Amino acid replacements in a minibinder against FliS

The target was the flagellar secretion chaperone FliS from Paenibacillus.

Target sequence: MEQRAQNHYMTTQVQTASPGELTLMLYNGCIKFVKLAKSSIEQAKPDDKHQHIVRAQNIIEELQVTLNMEYDISKNLFSLYDYMLHLLNQSDMRKDVEPLIECLGLLTGLRDTWGEAVKEVKLNNKVSI

Starting binder sequence: MTALERMNKIQGERIKKRFKEGMRKFFGTDEEVSDEAAAEFLKKLLKDDELADAFLDVMTPRN

The two are predicted to dock like this:
């Protein structure tokens, strides 16, 4: 009972950080699909490449529509996501890995920023993963 | 304000809402999804790539 209540309280603290973990899932999923698209181009499998690019684009569009545009930083992020969508379209049209490499760099930077913030909360709550 | 709190207000809170909406669609229910249920489902997604791909297709609408 007491241990269960403490775990529930700790889960509530982790749930407060839960938006960050959900955001990490989106970035990691997007990174995975962009990497799969790159591999598909390298293996000359353009039909698989298109599917992976579309899945990555759907995630980036979700990231755009979930931005709270009341914040000035959100306008910058929105433009960054637009650029990433452009890179994905370029790769899809040209069967070219170079735009995917640039897109991966941007995605990993964003993912790492979220990951660092989530890690700090977990350390403060003294919860080991 | 911490970096995480700022990022959550910018975007993360809305992503959580969309994740829960995705869960309702994925499981075919109108019931509200608790934060605990969402966290438990996320743990399953992190361990099962096939499940994660299927869920992401539901959560992120197609063009």
């Amino acid at each position: 009972m007491e241990q269960r209540a403490q775990n529930h309280y700790m889960t509530t603290q982790v749930q407060t950080a839960s938006p960050g973990e959900l955001t990490l899932m989106l970035y990691n999923g997007c990174i995975k699909f962009v990497k799969l698209a790159k591999s598909s181009i390298e293996q000359a499998k353009p039909d698989d490449k298109h599917q992976h690019i579309v899945r990555a684009q759907n995630i980036i569009e979700e990231l755009q529509v979930t931005l709270n545009m009341e914040y000035d930083i959100s306008k910058n992020l929105f433009s960054l996501y637009d650029y990433m969508l452009h890179l994905l379209n370029q790769s899809d049209m040209r069967k070219d890995v170079e735009p995917l490499i640039e897109c991966l760099g941007l995605l990993t930077g964003l993912r790492d920023t979220w990951g660092e913030a989530v890690k700090e909360v977990k350390l403060n709550n003294k919860v080991s993963i | 304000m911490t970096a995480l709190e700022r990022m959550n207000k910018i975007q993360g809170e809305r992503i959580k809402k969309r994740f829960k909406e995705g869960m309702r669609k994925f499981f075919g229910t109108d019931e509200e999804v608790s934060d605990e249920a969402a966290a438990e489902f996320l743990k399953k997604l992190l361990k099962d790539d096939e499940l994660a791909d299927a869920f992401l297709d539901v959560m992120t609408p197609r063009n």

All structures and binding outcomes described here were predicted by computer rather than measured.

With p.Arg14Asp in place, the binder was predicted to engage the target far worse than the starting design, which remained the incumbent. In binder helix 2, Arg14 had lain against target Thr66, Leu67 and Asn68 and hydrogen-bonded to the Leu67 backbone. Aspartate kept only Thr66, probably because it is short and cannot donate that bond.

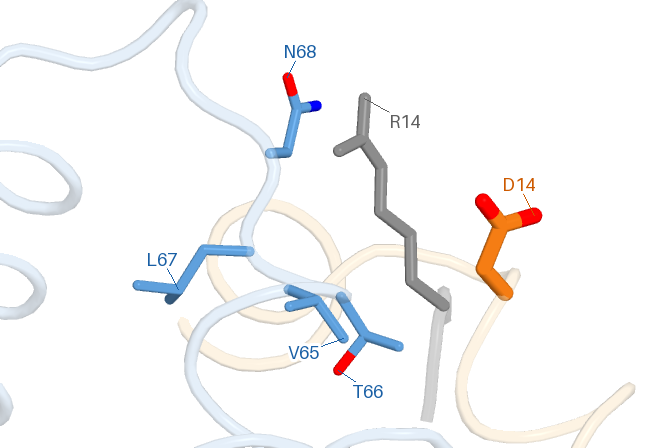
The p.Arg14Asp site, with the old side chain in gray, the new one in orange, and target Thr66, Leu67 and Asn68 in blue. Dashes in these pictures mark polar contacts in a single prediction; a bond that most other predictions lack is treated as absent in the text.

The binder bearing p.Asp53Glu was expected to stick less well than the incumbent. In binder helix 4, Asp53 had formed a salt bridge with target Lys32 and touched Phe33. Glutamate kept both and added a bridge to target Arg55, so the contacts did not explain the decline.

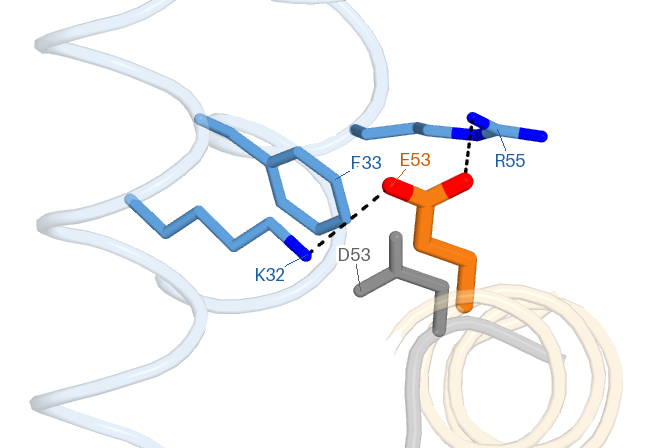
Replacement p.Asp53Glu beside target Lys32, Phe33 and Arg55.

Carrying p.Met7Asn and p.Leu45Met, the binder formed a much weaker predicted interaction than the incumbent. Its Met7, in helix 1, had rested on target Thr113 and Trp114, while its Leu45, in helix 3, only grazed target Met25. The variant could not be placed reliably. Losing a hydrophobic partner for the tryptophan was a plausible cause, but neither replacement was tested alone.

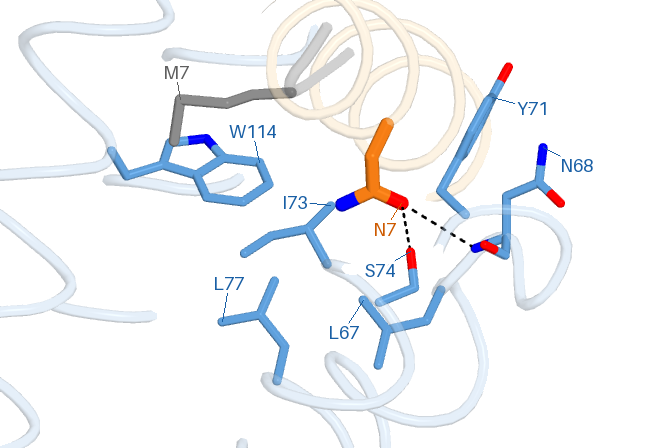
Replacement p.Met7Asn among target Ile73, Leu77 and Trp114.

If p.Ile10Thr, p.Arg14Gln and p.Asp57Glu were made, binding was likely to be far poorer. Binder Ile10, in helix 1, had contacted target Tyr71 and Ile73, binder Arg14 had held the adjoining target loop, and binder Asp57 had paired with target Arg55. No dependable model emerged to show which change mattered.

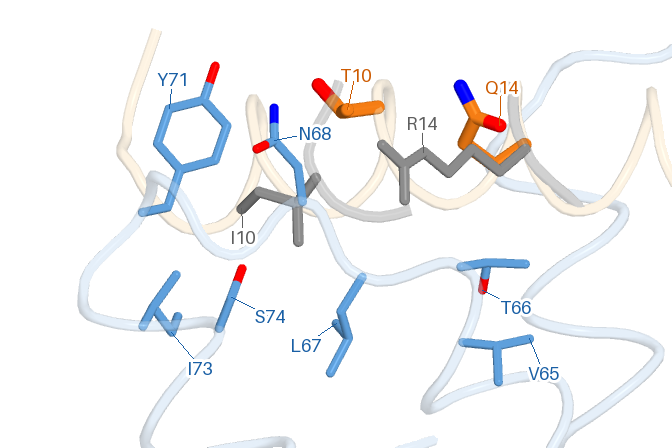
Replacements p.Ile10Thr and p.Arg14Gln near target Leu67, Asn68, Tyr71 and Ile73.

When p.Asp57Asn was introduced, the modelled complex was much weaker. The salt bridge from binder helix 4 to target Arg55 disappeared, and asparagine found no lasting partner. Because the two side chains are almost the same size, the negative charge was probably what counted.

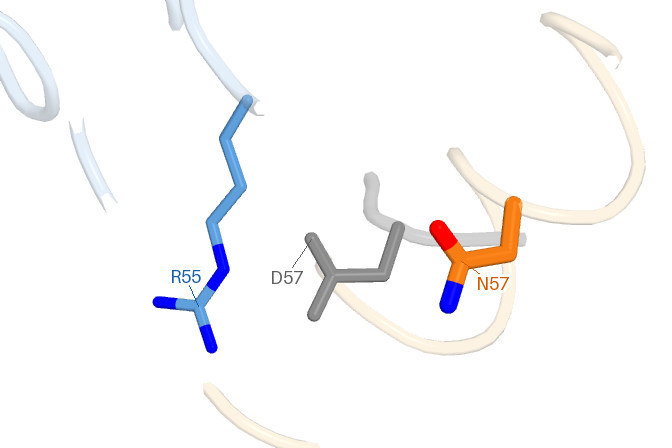
Replacement p.Asp57Asn and target Arg55.

Following p.Ile15Ala and p.Phe19Gln, predicted binding was greatly reduced. From binder helix 2, Ile15 had touched target Leu22, Thr23, Leu26 and Thr66, and Phe19 had met target Leu22 and Met25. The new arrangement was uncertain, but shrinking one side chain and making the other polar presumably left this largely hydrophobic patch poorly covered.

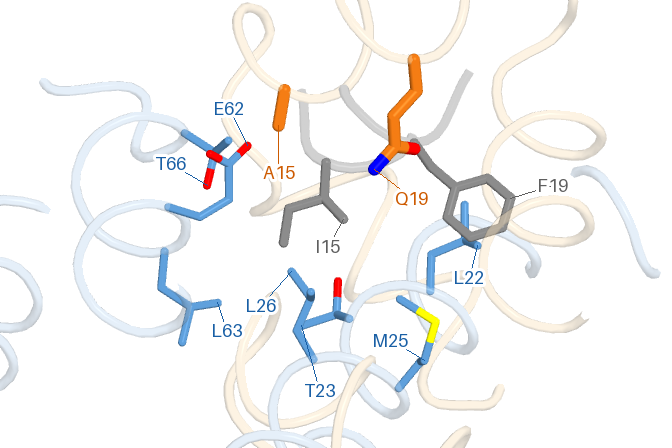
Replacements p.Ile15Ala and p.Phe19Gln, laid onto the earlier pose, with target Leu22, Met25 and Leu26.

With p.Leu42Ala in place, computed engagement of the target was far worse. Leu42, in binder helix 3, had reached target Glu21, Leu22 and Met25, whereas alanine reached only Met25. Binder Phe19 and Asp53 also lost contacts, and new ones elsewhere did not compensate. The position appeared to need bulk.

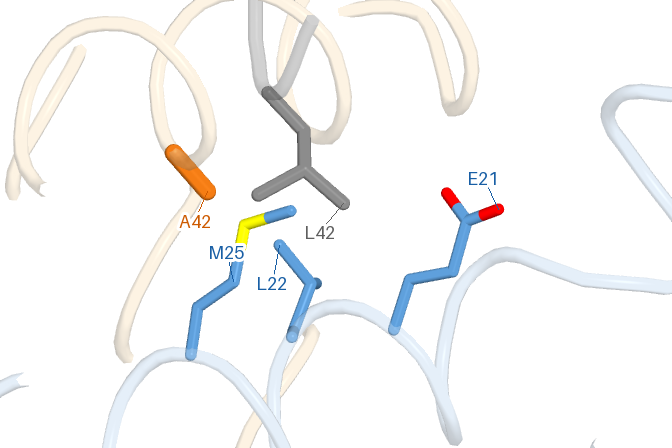
Replacement p.Leu42Ala beside target Glu21, Leu22 and Met25.

The binder bearing p.Ile15Phe was predicted to stick much less well than the incumbent. The ring kept target Leu22, Leu26 and Thr66 but lost Thr23, and neighbouring binder Phe19 came away from target Leu22 and Met25. Extra bulk here may have crowded that neighbour out.

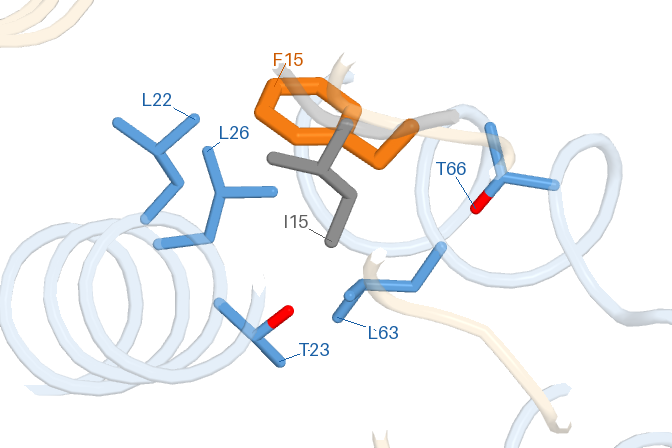
Replacement p.Ile15Phe among target Leu22, Thr23, Leu26 and Thr66.

Carrying p.Lys9Arg and p.Glu36Gly, the binder had a far weaker computed interaction. Its Lys9, in helix 1, had leaned on target Tyr71, and its Glu36 had merely brushed target Gln15. Those modest contacts did not explain the drop, and the variant had no trustworthy placement. Glycine may have destabilised binder helix 3.

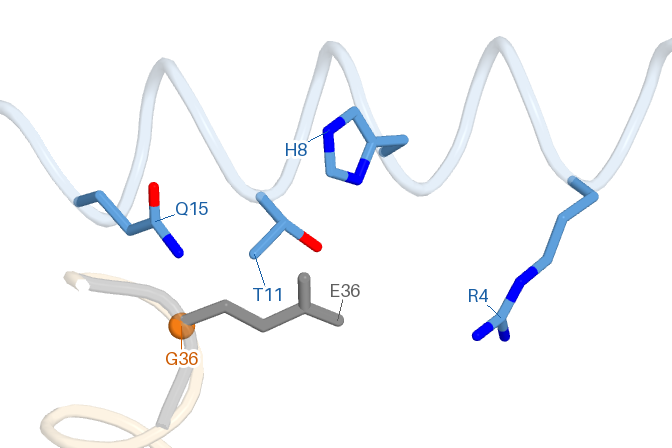
Replacement p.Glu36Gly, laid onto the earlier pose, near target His8, Thr11 and Gln15.

If p.Asn8Gln, p.Lys9His and p.Gln11Leu were made, binding was expected to be much poorer. Binder Asn8 and Lys9 had touched target Pro19 and Tyr71, respectively. Gln11, in the loop after binder helix 1, had hydrogen-bonded to target Thr66 and the Leu63 backbone. A leucine side chain cannot make those bonds, although three simultaneous changes and an unresolved complex left the cause open.

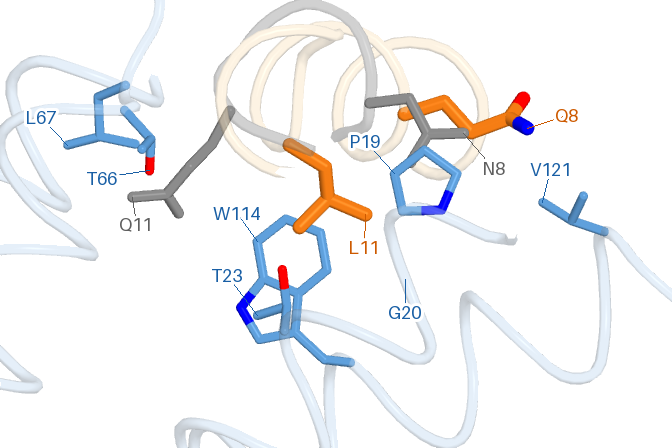
Replacements p.Gln11Leu and p.Asn8Gln with target Pro19, Thr66 and Leu67.

When p.Leu46Gln was introduced, the predicted complex was tighter, and this variant became the incumbent. Neither residue at this position in binder helix 3 touched the target consistently, so the contacts offered no explanation.

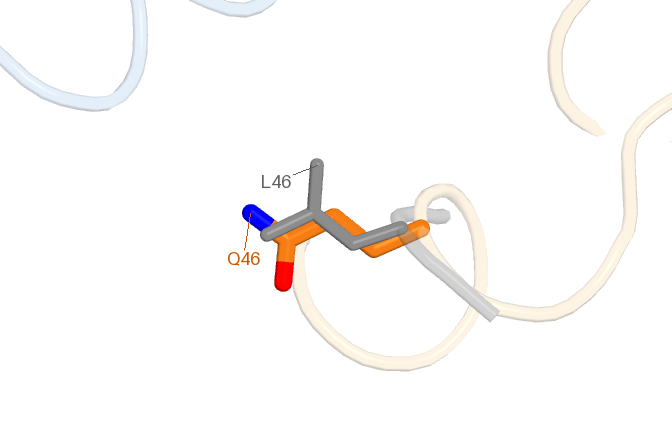
Replacement p.Leu46Gln, with no target residue near enough to draw.

Following p.Phe19Ile, p.Glu36Phe and p.Asp49Glu, computed binding fell far below that of the new incumbent. Binder residue 19 kept target Leu22 but exchanged Met25 for Leu26, and binder Phe36 found no stable partner. In binder helix 4, residue 49 went from skimming target Lys32 to a hydrogen bond with target His52 and a salt bridge with Arg55. Losing the ring at position 19 may have outweighed these additions, though no variant isolated it.

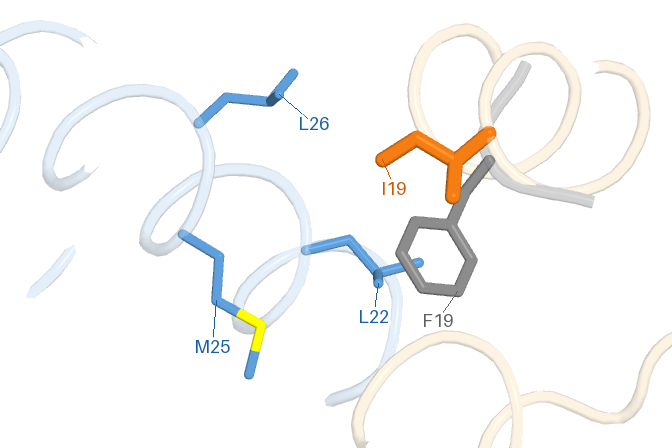
Replacement p.Phe19Ile beside target Leu22, Met25 and Leu26.

With p.Ile10Pro and p.Asp57Glu in place, the target was predicted to be engaged far worse. Binder Ile10 had shared a backbone hydrogen bond with target Asn68, which proline, rigid and lacking an amide hydrogen, could have disrupted. The longer glutamate might also have upset the bridge to target Arg55. The model was too uncertain to separate these possibilities.

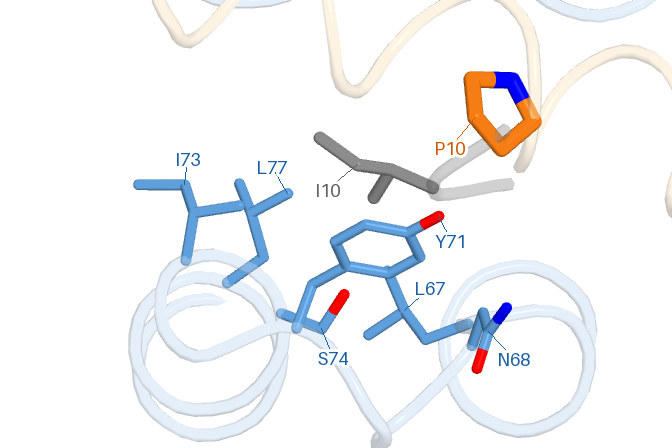
Replacement p.Ile10Pro, laid onto the earlier pose, with target Asn68, Tyr71 and Ile73.

The binder bearing p.Ile10Val and p.Ala38Val was expected to stick about as well as the incumbent, and was not carried forward. Its Val10, branched and hydrophobic like isoleucine, preserved the backbone bond to target Asn68 and the contacts with Tyr71 and Ile73. In binder helix 3, residue 38 traded a glancing contact with target Ala17 for packing against Leu22.

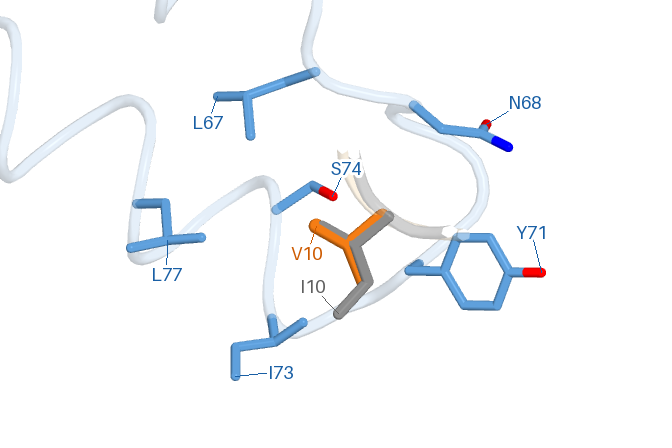
Replacement p.Ile10Val near target Asn68, Tyr71 and Ile73.

Carrying p.Arg6Tyr and p.Leu42Phe, the binder formed a stronger predicted interaction and became the incumbent, retaining Gln46. In binder helix 1, Arg6 had lacked a regular partner, whereas tyrosine lay against target Tyr71 and Ile73. Binder Phe42 kept target Glu21, Leu22 and Met25 and added Ala17, whose backbone also gained a hydrogen bond with binder Lys16. Either ring, or both, may have helped by covering more nonpolar surface.

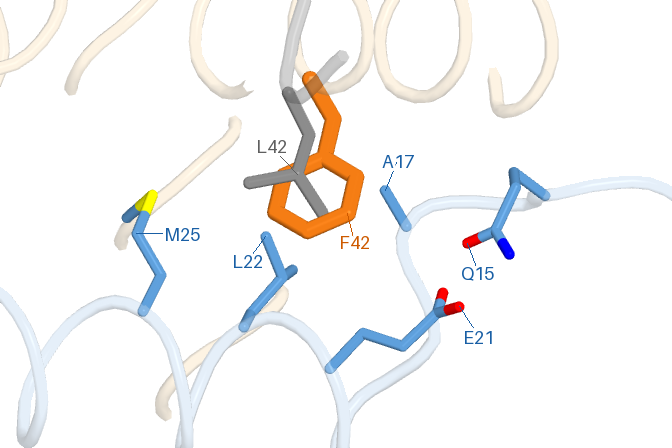
Replacement p.Leu42Phe among target Ala17, Glu21, Leu22 and Met25.

If p.Thr60Leu was made, binding was likely to be poorer than the incumbent's. In the binder's tail, leucine touched target Asn58, Ile59 and Glu62 as threonine had, but binder Met59 lost target Leu26. The larger side chain may have displaced its neighbour.

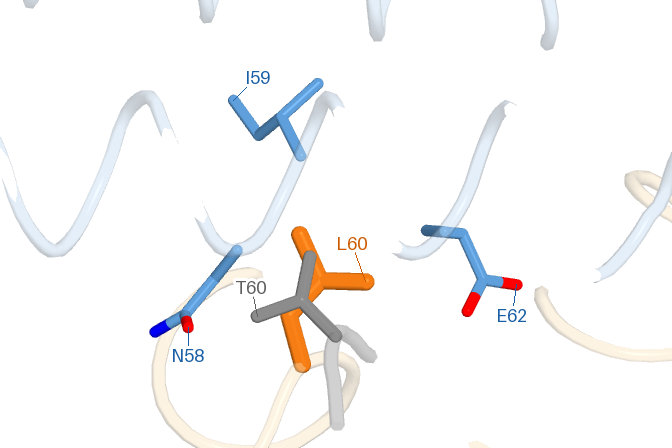
Replacement p.Thr60Leu beside target Asn58, Ile59 and Glu62.

When p.Ile15Thr, p.Arg18Leu and p.Asp53Trp were introduced, the modelled complex was far weaker. Binder Thr15 hydrogen-bonded to target Thr23 but gave up Leu26 and Thr66. Leu18, in binder helix 2, touched target Glu62 and Thr66 without arginine's salt bridge to Glu62. Binder Trp53 met target Gly29 and Lys32, losing Phe33 and the Lys32 bridge. Reduced hydrophobic packing and lost charge pairs could both have contributed.

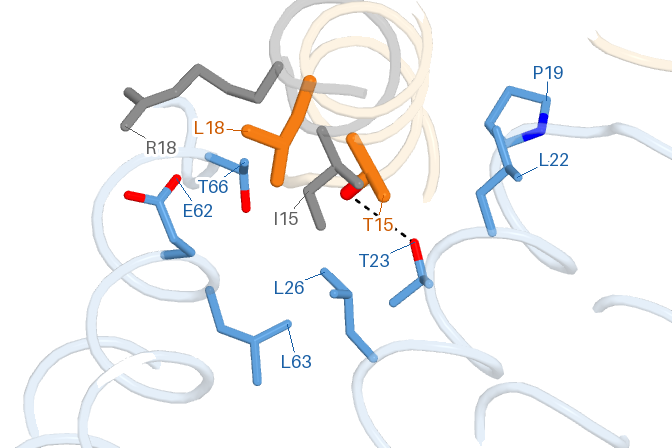
Replacements p.Ile15Thr and p.Arg18Leu with target Thr23, Leu26, Glu62 and Thr66.

Following p.Arg18His, p.Lys43Ala and p.Ala52Thr, predicted binding was enhanced, and all three were kept. Binder His18 replaced the salt bridge to target Glu62 with a hydrogen bond and added contact with Thr66. Before and after, binder residue 43 only grazed target Gln15, and binder residue 52 had no persistent contact. Histidine made the visible difference at the interface, but its share of the gain was not isolated.

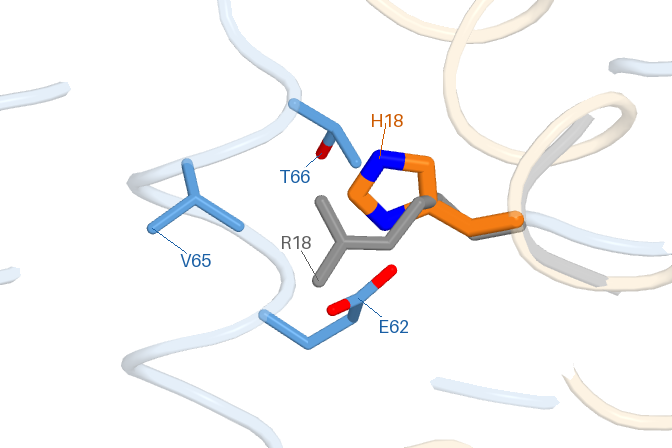
Replacement p.Arg18His near target Glu62, Val65 and Thr66.

This variant was the best overall, with a confidently modelled interface and far better predicted binding than the starting design. It combined p.Arg6Tyr, p.Arg18His, p.Leu42Phe, p.Lys43Ala, p.Leu46Gln and p.Ala52Thr.

Final binder sequence: MTALEYMNKIQGERIKKHFKEGMRKFFGTDEEVSDEAAAEFFAKLQKDDELTDAFLDVMTPRN

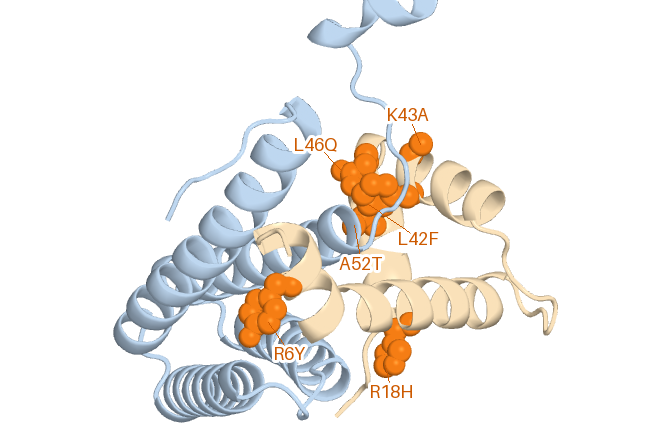
The whole final complex, with the target in pale blue, the binder in pale orange and side chains that differ from the start as orange spheres.

The predictions favored well-fitted hydrophobic cover for target Leu22, Met25 and Leu26, supplied by binder Ile15, Phe19 and a large residue at 42. They also favored binder Tyr6 and isoleucine or valine at 10 against target Tyr71 and Ile73, with binder Leu4 and Met7 remaining against target Trp114. The preferred polar contacts joined binder Gln11 and Arg14 to the target around Thr66 and Leu67, and binder Asp53 and Asp57 to target Lys32 and Arg55. At binder position 18, a histidine hydrogen-bonded to target Glu62 sufficed without a salt bridge.

The clearest things to avoid, judging from single replacements in the binder, were reversing the charge at 14, neutralising 57, shrinking 42 and enlarging 15, followed by lengthening 53 or placing leucine at 60. Combined variants argued less directly against polar residues at 7, 15 and 19 and against proline or glycine in the helices. Added contacts alone did not ensure better predicted binding, particularly when existing ones were lost.